A nanobody against a cupin protein from Erwinia tracheiphila

Our target was a cupin domain-containing protein from Erwinia tracheiphila.

Target sequence: MKIPMSEINLSLDGIKMLVPMLGLEKLGTNIGVSKFSVDKNTCTPVDVHDDHEIWFIHEGEGLLTLDGEDKIARMGDFLYFKPNSKHTILNTSSSQLCIISIWWINA

Starting nanobody: QVQLVESGGGLVQVGGSLRLSCVVSGSNAHLFSRGWYRQAPGKRREMVADISSGGVAFYAGSVKGRFTISRDNAKKTSYLQMNNVKPEDTGVYYCRLRGAFTYWGQGTQVTVSS

Backbone model:
């Protein structure tokens, strides 16, 4: 079945975020999923959290800053952010950067 | 312009109860997971409880059976009911909103006295 998605307006210029309207947490874990796009020349908020997180670069590319170190992230990459890592990505291309994010908390 | 505002902190005696509230401003913020974290002096901020948009709750082992997280989506509010509090529960309690990115409240102090 298709998972219904809702656009979330959090006043983030140049970033569009989609989240599931139905709870995927029925898997018995606290798993979150989102899909977001980043306009050209736009940087995501610097984010730090105790969640484990995976980004899949679905489309485009950008400059990832992870714990102060810059790396190129390209379409098809899987990126893992361990708990409390500091991460942000800048869309350095002329097209949209589209990312699928999955995160979870171990208690 | 997402804003999270905690309330309900204060002084509570060992074995007592306290209820924390967190109100979120912003469109559709109720579709995100809501959490409560705490930070004791000199320690890292740690998860206390989390509740999904669908109402499934998850707890740190240290508070399981004593604390209850809930949410009222119509009021854009999450709650942390703290029962049978212990000295180790002392700290600043932060509410959290989690989508693709993380948003935090300003914190509310809880002090457990003997």
């Amino acid at each position: 079945m298709k998972i219904p998605m809702s656009e979330i307006n959090l006043s983030l210029d140049g970033i569009k975020m989609l989240v599931p309207m139905l709870g995927l947490e029925k898997l018995g874990t606290n798993i979150g999923v989102s899909k977001f796009s980043v306009d050209k020349n736009t940087c995501t908020p610097v984010d730090v959290h105790d969640d484990h997180e995976i980004w899949f670069i679905h489309e485009g590319e950008g400059l990832l800053t992870l714990d102060g170190e810059d790396k190129i992230a390209r379409m098809g990459d899987f990126l893992y952010f361990k708990p409390n890592s500091k991460h942000t990505i800048l869309n350095t291309s002329s097209s949209q950067l589209c990312i699928i994010s999955i995160w979870w908390i171990n208690a | 312009q997402v804003q999270l505002v905690e309330s309900g902190g204060g002084l509570v005696q060992v074995g007592g109860s306290l209820r924390l509230s967190c109100v979120v401003s912003g469109s559709n913020a109720h579709l995100f997971s809501r959490g409560w974290y705490r930070q004791a002096p000199g320690k890292r901020r740690e998860m206390v409880a989390d509740i999904s948009s669908g109402g499934v709750a998850f707890y740190a082992g240290s508070v399981k059976g004593r604390f209850t997280i809930s949410r009222d989506n119509a009021k854009k509010t999450s709650y942390l009911q703290m029962n049978n509090v212990k000295p180790e529960d002392t700290g600043v309690y932060y509410c959290r909103l989690r989508g693709a990115f993380t948003y935090w409240g300003q914190g509310t102090q809880v002090t457990v006295s003997s």

The site combined hydrophobic target residues, including I8, L10, M17 and F36, with an acidic stretch around D47, D51 and E53. Numbering runs sequentially along each chain, and every edit was to the nanobody. All structures and outcomes were inferred by computation, and none was measured.

We began with F32L in CDR1, where the phenylalanine lay against target I8, L10, M17 and V19. Our calculations indicated that the edit favored complex formation, and it was kept. Leucine retained only V19, while binder L31 gained target M21, so the smaller residue may have let the loop settle.

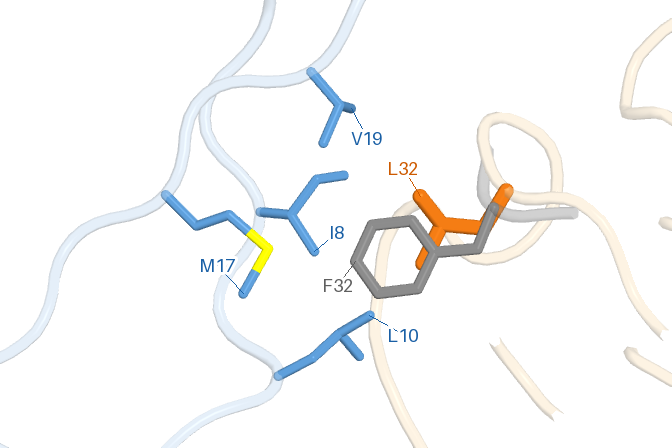
F32L beside target I8, L10, M17 and V19, with the old side chain gray, the new one orange and target residues blue. These views use one predicted model apiece and draw its polar contacts as dashes; the description keeps to bonds found in a majority of the models.

R98W/F101E changed CDR3, where R98 formed salt bridges with target D51 and E53, and F101 nestled among target I15, M17, F36, T44 and P45. Judged against the best design so far, predicted binding was greatly diminished, and we dropped the variant. No reliable pose emerged. Losing a charge pairing and putting a carboxylate in a greasy pocket were both plausible causes.

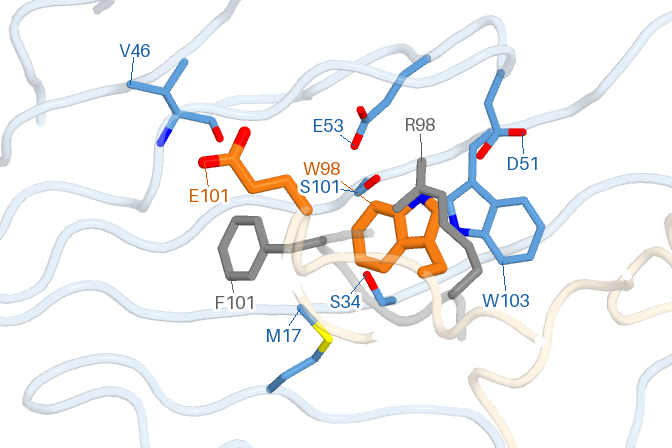
R98W/F101E near target M17, D51, E53 and W103.

G54S/F101Y altered that phenylalanine and a CDR2 glycine that grazed target E25. Modelled affinity fell, and neither edit stayed. Serine hydrogen-bonded to E25 and tyrosine kept the ring's partners, so the contacts did not explain the loss.

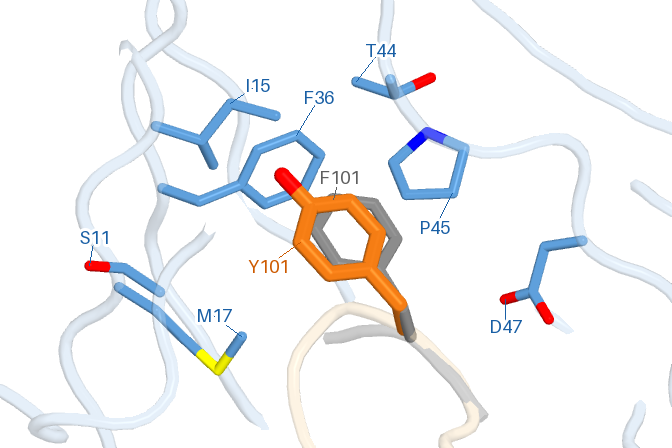
F101Y among target I15, M17, F36, T44 and P45.

In N28Q/D50H, the asparagine had touched target I8 and hydrogen-bonded to the backbone of E7, while binder D50 had no consistent partner. The calculations favored this complex, and both edits went forward. Glutamine hydrogen-bonded to target S6 and kept I8, and histidine met target W103 and I105. Longer reach or a ring suited to hydrophobic neighbors could have helped.

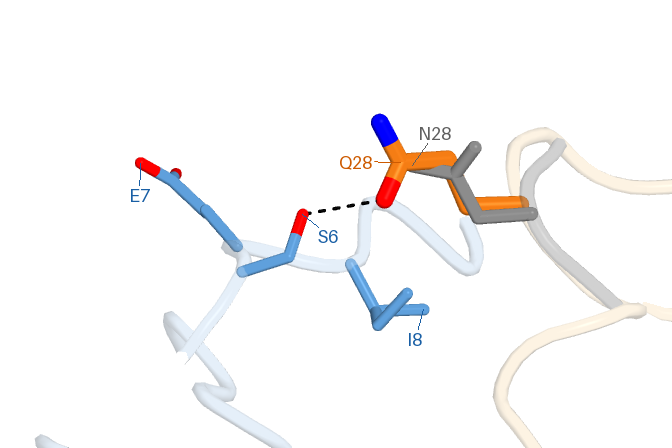
N28Q beside target S6, E7 and I8.

S52N/T102E replaced a serine hydrogen-bonded to target E25 and a threonine that held target D47 through both backbone and side chain. Predicted binding was weaker than for the best design so far, which stood. Those hydrogen bonds disappeared, and the glutamate sat near target D51, where it was probably repelled.

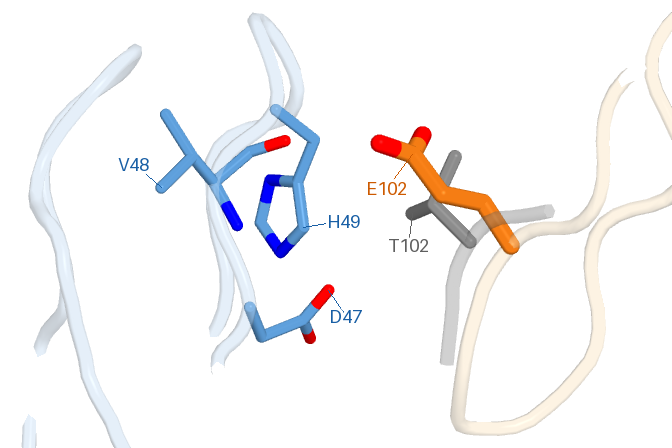
T102E beside target D47, V48 and H49.

R98K/A100L changed the arginine bridging target D51 and E53, along with an alanine resting on target M17 and F36. Computed affinity fell, so we set the pair aside. Lysine kept E53 but lost D51, and leucine reached target I15, T44 and P45, which binder F101 already used. A poorer charge pairing or crowding might have been responsible.

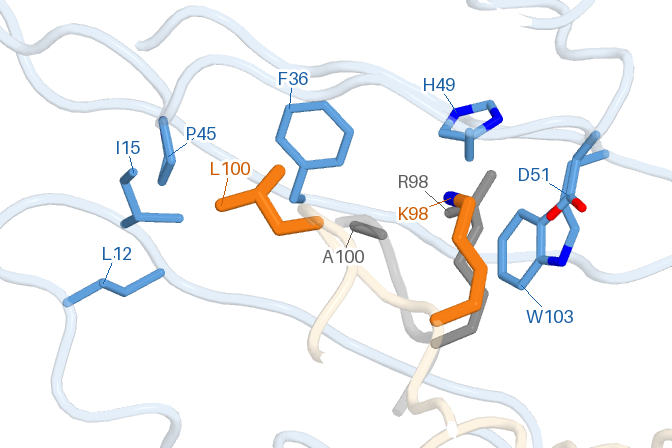
A100L/R98K near target I15, F36, P45, H49 and D51.

V56M/F58I took us to CDR2, where the valine touched target E25 and the phenylalanine target A107. Our calculations indicated more favorable complex formation, and we adopted both edits. Each new side chain kept the old partner and added target N30, suggesting a closer fit along this edge.

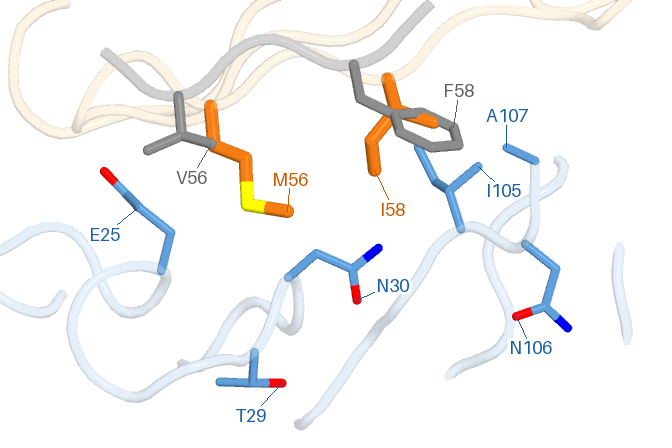
F58I/V56M near target E25, N30 and A107.

L32F/I58F restored two original rings, replacing a leucine on target V19 and an isoleucine on target N30 and A107. Against the best design so far, predicted binding dropped sharply, and the aliphatic residues stayed. F32 touched target I8 instead, F58 lost A107, and binder A100 left target F36. The added bulk may have shifted the interface, consistent with the earlier gain from F32L alone.

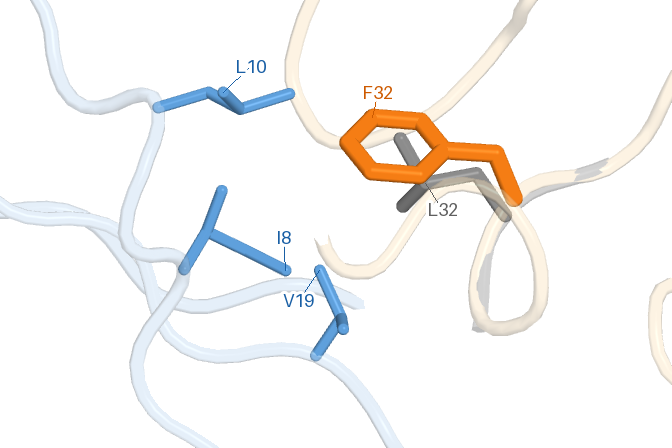
L32F beside target I8, L10 and V19.

S33L enlarged a CDR1 serine lying against target W103. Modelled affinity declined, and serine was retained. Leucine still touched W103, but binder H50 no longer did, hinting that space there was limited.

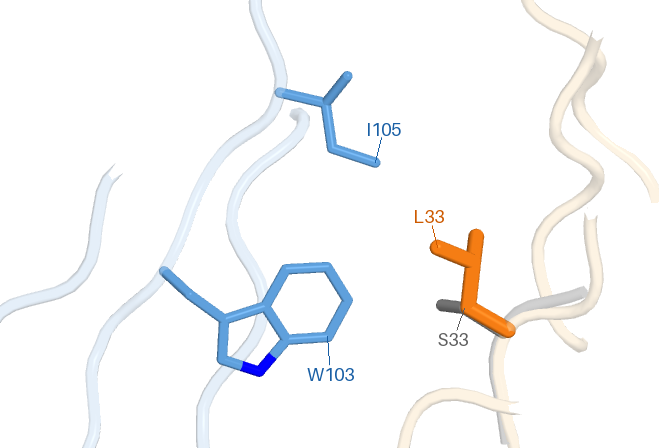
S33L beside target W103 and I105.

L31Y/R98V changed a leucine contacting target I8, V19 and M21, together with the arginine paired with target D51 and E53. The calculations strongly disfavored this complex, and it was discarded. Tyrosine traded I8 for target S6, while valine touched target W103 but could form no salt bridge. Losing the charge probably mattered, though we could not separate the edits.

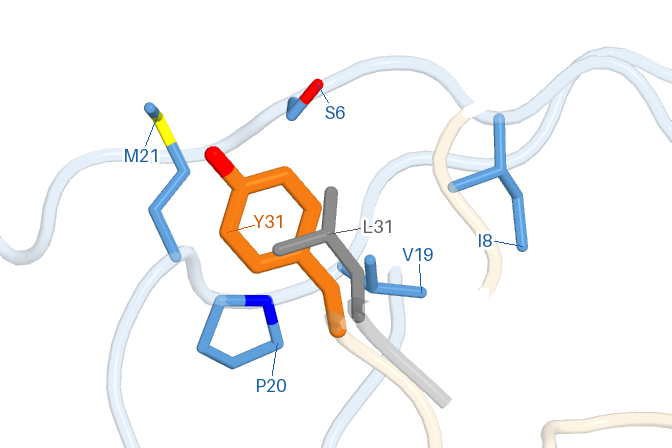
L31Y near target S6, I8, V19 and M21.

G54D/F101G replaced the glycine skimming target G23 and E25 and the phenylalanine in the pocket around target F36. Predicted binding was far below that of the best design so far, so neither was kept. Aspartate hydrogen-bonded to the G23 backbone, but G101 merely brushed target D47. The emptied pocket was a likely cost, perhaps compounded by an acid near E25.

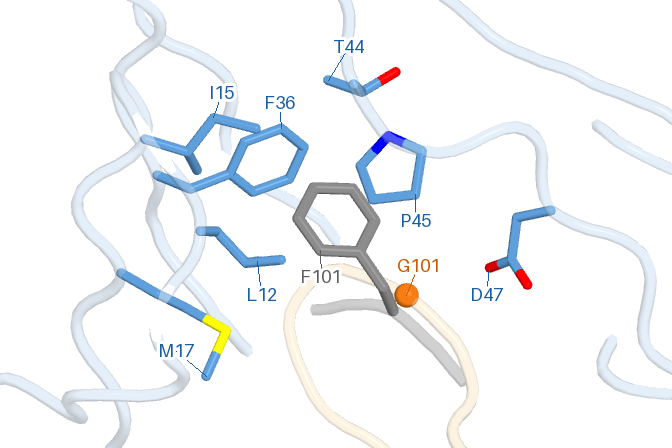
F101G amid target L12, I15, M17, F36, T44 and P45.

A29V/R96I changed a CDR1 alanine with no regular partner and a CDR3 arginine salt-bridged to target D51. Computed affinity rose, and this became the best design so far. Valine only grazed target L10, and isoleucine made no lasting contact. However, binder Y37 switched its hydrogen bond to the backbone of target D50, and binder M47 engaged that residue too. The benefit may have been indirect, through better seating of the framework.

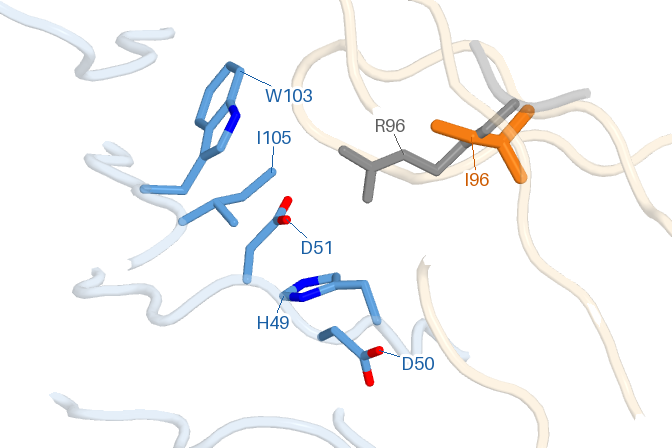
R96I near target H49, D50 and D51.

F101N came alone, replacing the ring that touched target L12, I15, M17, F36, T44 and P45. Our calculations indicated that it disfavored complex formation, and phenylalanine stayed. Asparagine held only P45, presumably being too small and polar for this pocket.

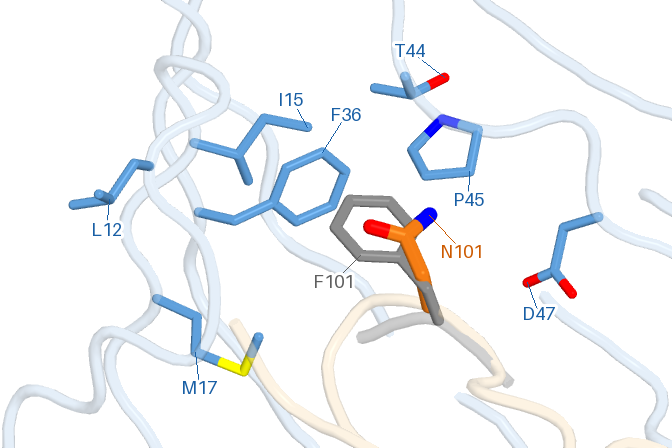
F101N amid target L12, I15, M17, F36, T44 and P45.

G54N/Y103I altered the glycine, whose backbone now hydrogen-bonded to target E25, and a CDR3 tyrosine lying on target L10 and L12. Judged against the best design so far, predicted binding diminished, and we passed over it. Asparagine added a hydrogen bond to E25, but isoleucine lost L12 and scarcely reached L10. Lost aromatic packing, or a turn that preferred glycine, could have accounted for this.

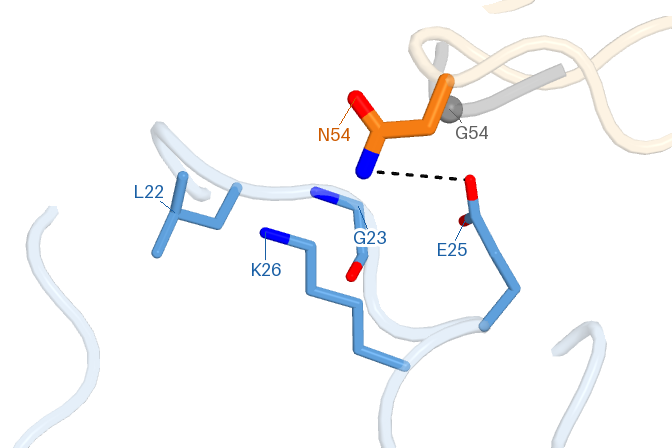
G54N near target L22, G23, E25 and K26.

T102A trimmed the threonine hydrogen-bonded to target D47. Modelled affinity fell, so the edit was not kept. The backbone bond survived while the side-chain bond vanished, suggesting that the hydroxyl itself contributed.

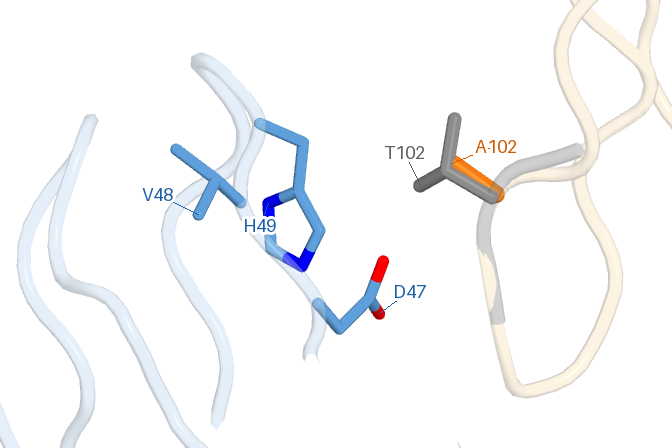
T102A beside target D47, V48 and H49.

M56L/Y103F changed the methionine on target E25 and N30 and the tyrosine on target L10 and L12. The calculations indicated a roughly neutral effect on complex formation, and we stayed with the existing design. Both replacements kept the same partners, so the sulfur and the hydroxyl appeared dispensable.

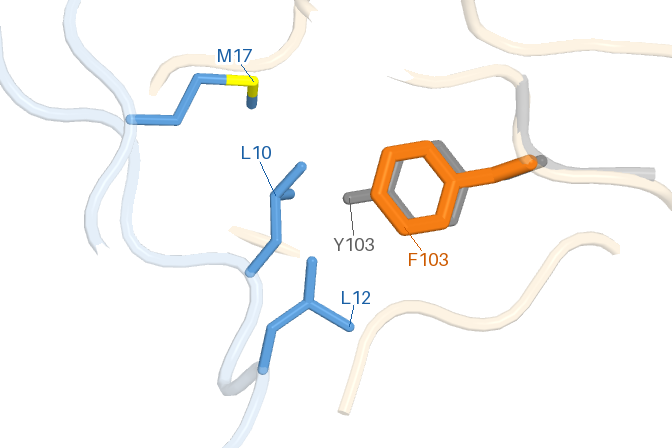
Y103F beside target L10, L12 and M17.

L31V/F101V shrank the leucine on target I8, V19 and M21 and the phenylalanine in the pocket. Compared with the best design so far, predicted binding was much weaker, and the variant was dropped. V31 lost M21, and V101 only skimmed target L12, P45 and D47. Hydrophobicity without enough reach was apparently insufficient.

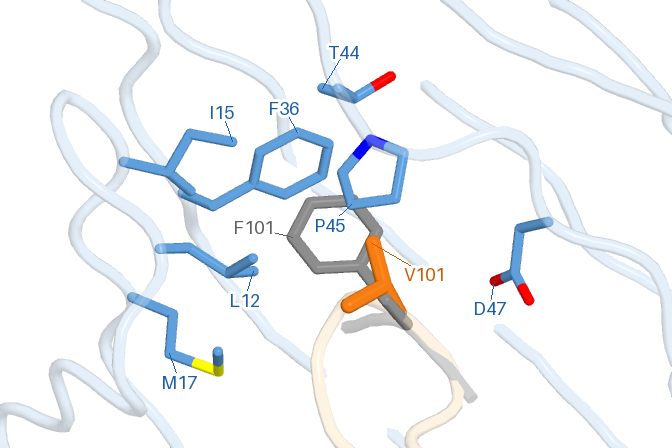
F101V amid target L12, I15, M17, F36, T44 and P45.

H50D/G99F replaced the histidine on target I105 and a glycine lightly touching target M17 and W103. Computed affinity fell, and neither edit was adopted. Aspartate still met I105, and phenylalanine contacted target L10, L12 and M17, but binder L31 lost target I8. The ring may have displaced CDR1, or the charge may have suited its hydrophobic neighbor poorly.

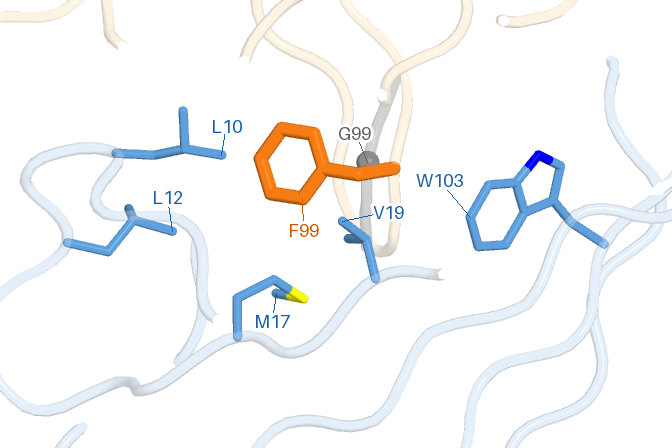
G99F near target L10, L12, M17, V19 and W103.

The best design overall carried N28Q/A29V/F32L/D50H/V56M/F58I/R96I. It was predicted to bind far better than the starting nanobody, with a confidently modelled interface.

Final sequence: QVQLVESGGGLVQVGGSLRLSCVVSGSQVHLLSRGWYRQAPGKRREMVAHISSGGMAIYAGSVKGRFTISRDNAKKTSYLQMNNVKPEDTGVYYCILRGAFTYWGQGTQVTVSS

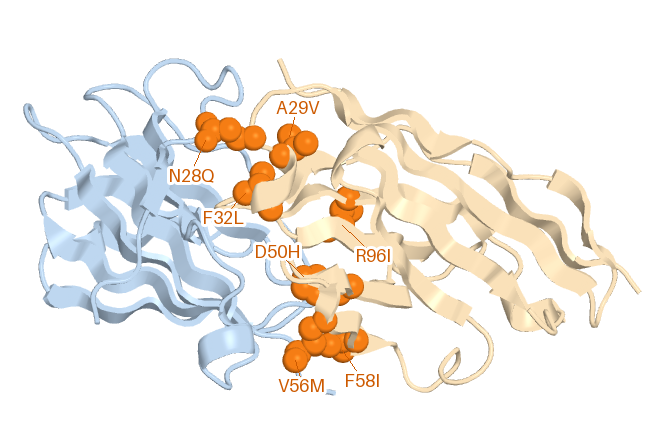
The whole final complex, with the target pale blue, the binder pale orange and side chains that differ from the start as orange spheres.

So what did this target want? The predictions favored a CDR3 with phenylalanine at 101 filling the pocket around target M17 and F36, arginine at 98 pairing with target D51 and E53, threonine at 102 hydrogen-bonding to target D47, and an aromatic ring at 103 over target L10 and L12. In CDR1, they favored leucines at binder positions 31 and 32 against the patch around target V19, and a small serine at 33. The best design also used binder Q28 toward target S6, S52 and G54 toward target E25, H50 against target I105, and aliphatic residues at 56 and 58 along target N30, although the evidence for these came from paired edits.

The predictions argued against small or polar residues at binder position 101, and against extra bulk at 32 or 33. More tentatively, they disfavored acids facing the acidic stretch, replacing the glycine at 54, and large side chains at 99 or 100. They did not reward contacts for their own sake, since variants with new hydrogen bonds could fare worse, while one that gave up the salt bridge at binder position 96 fared better.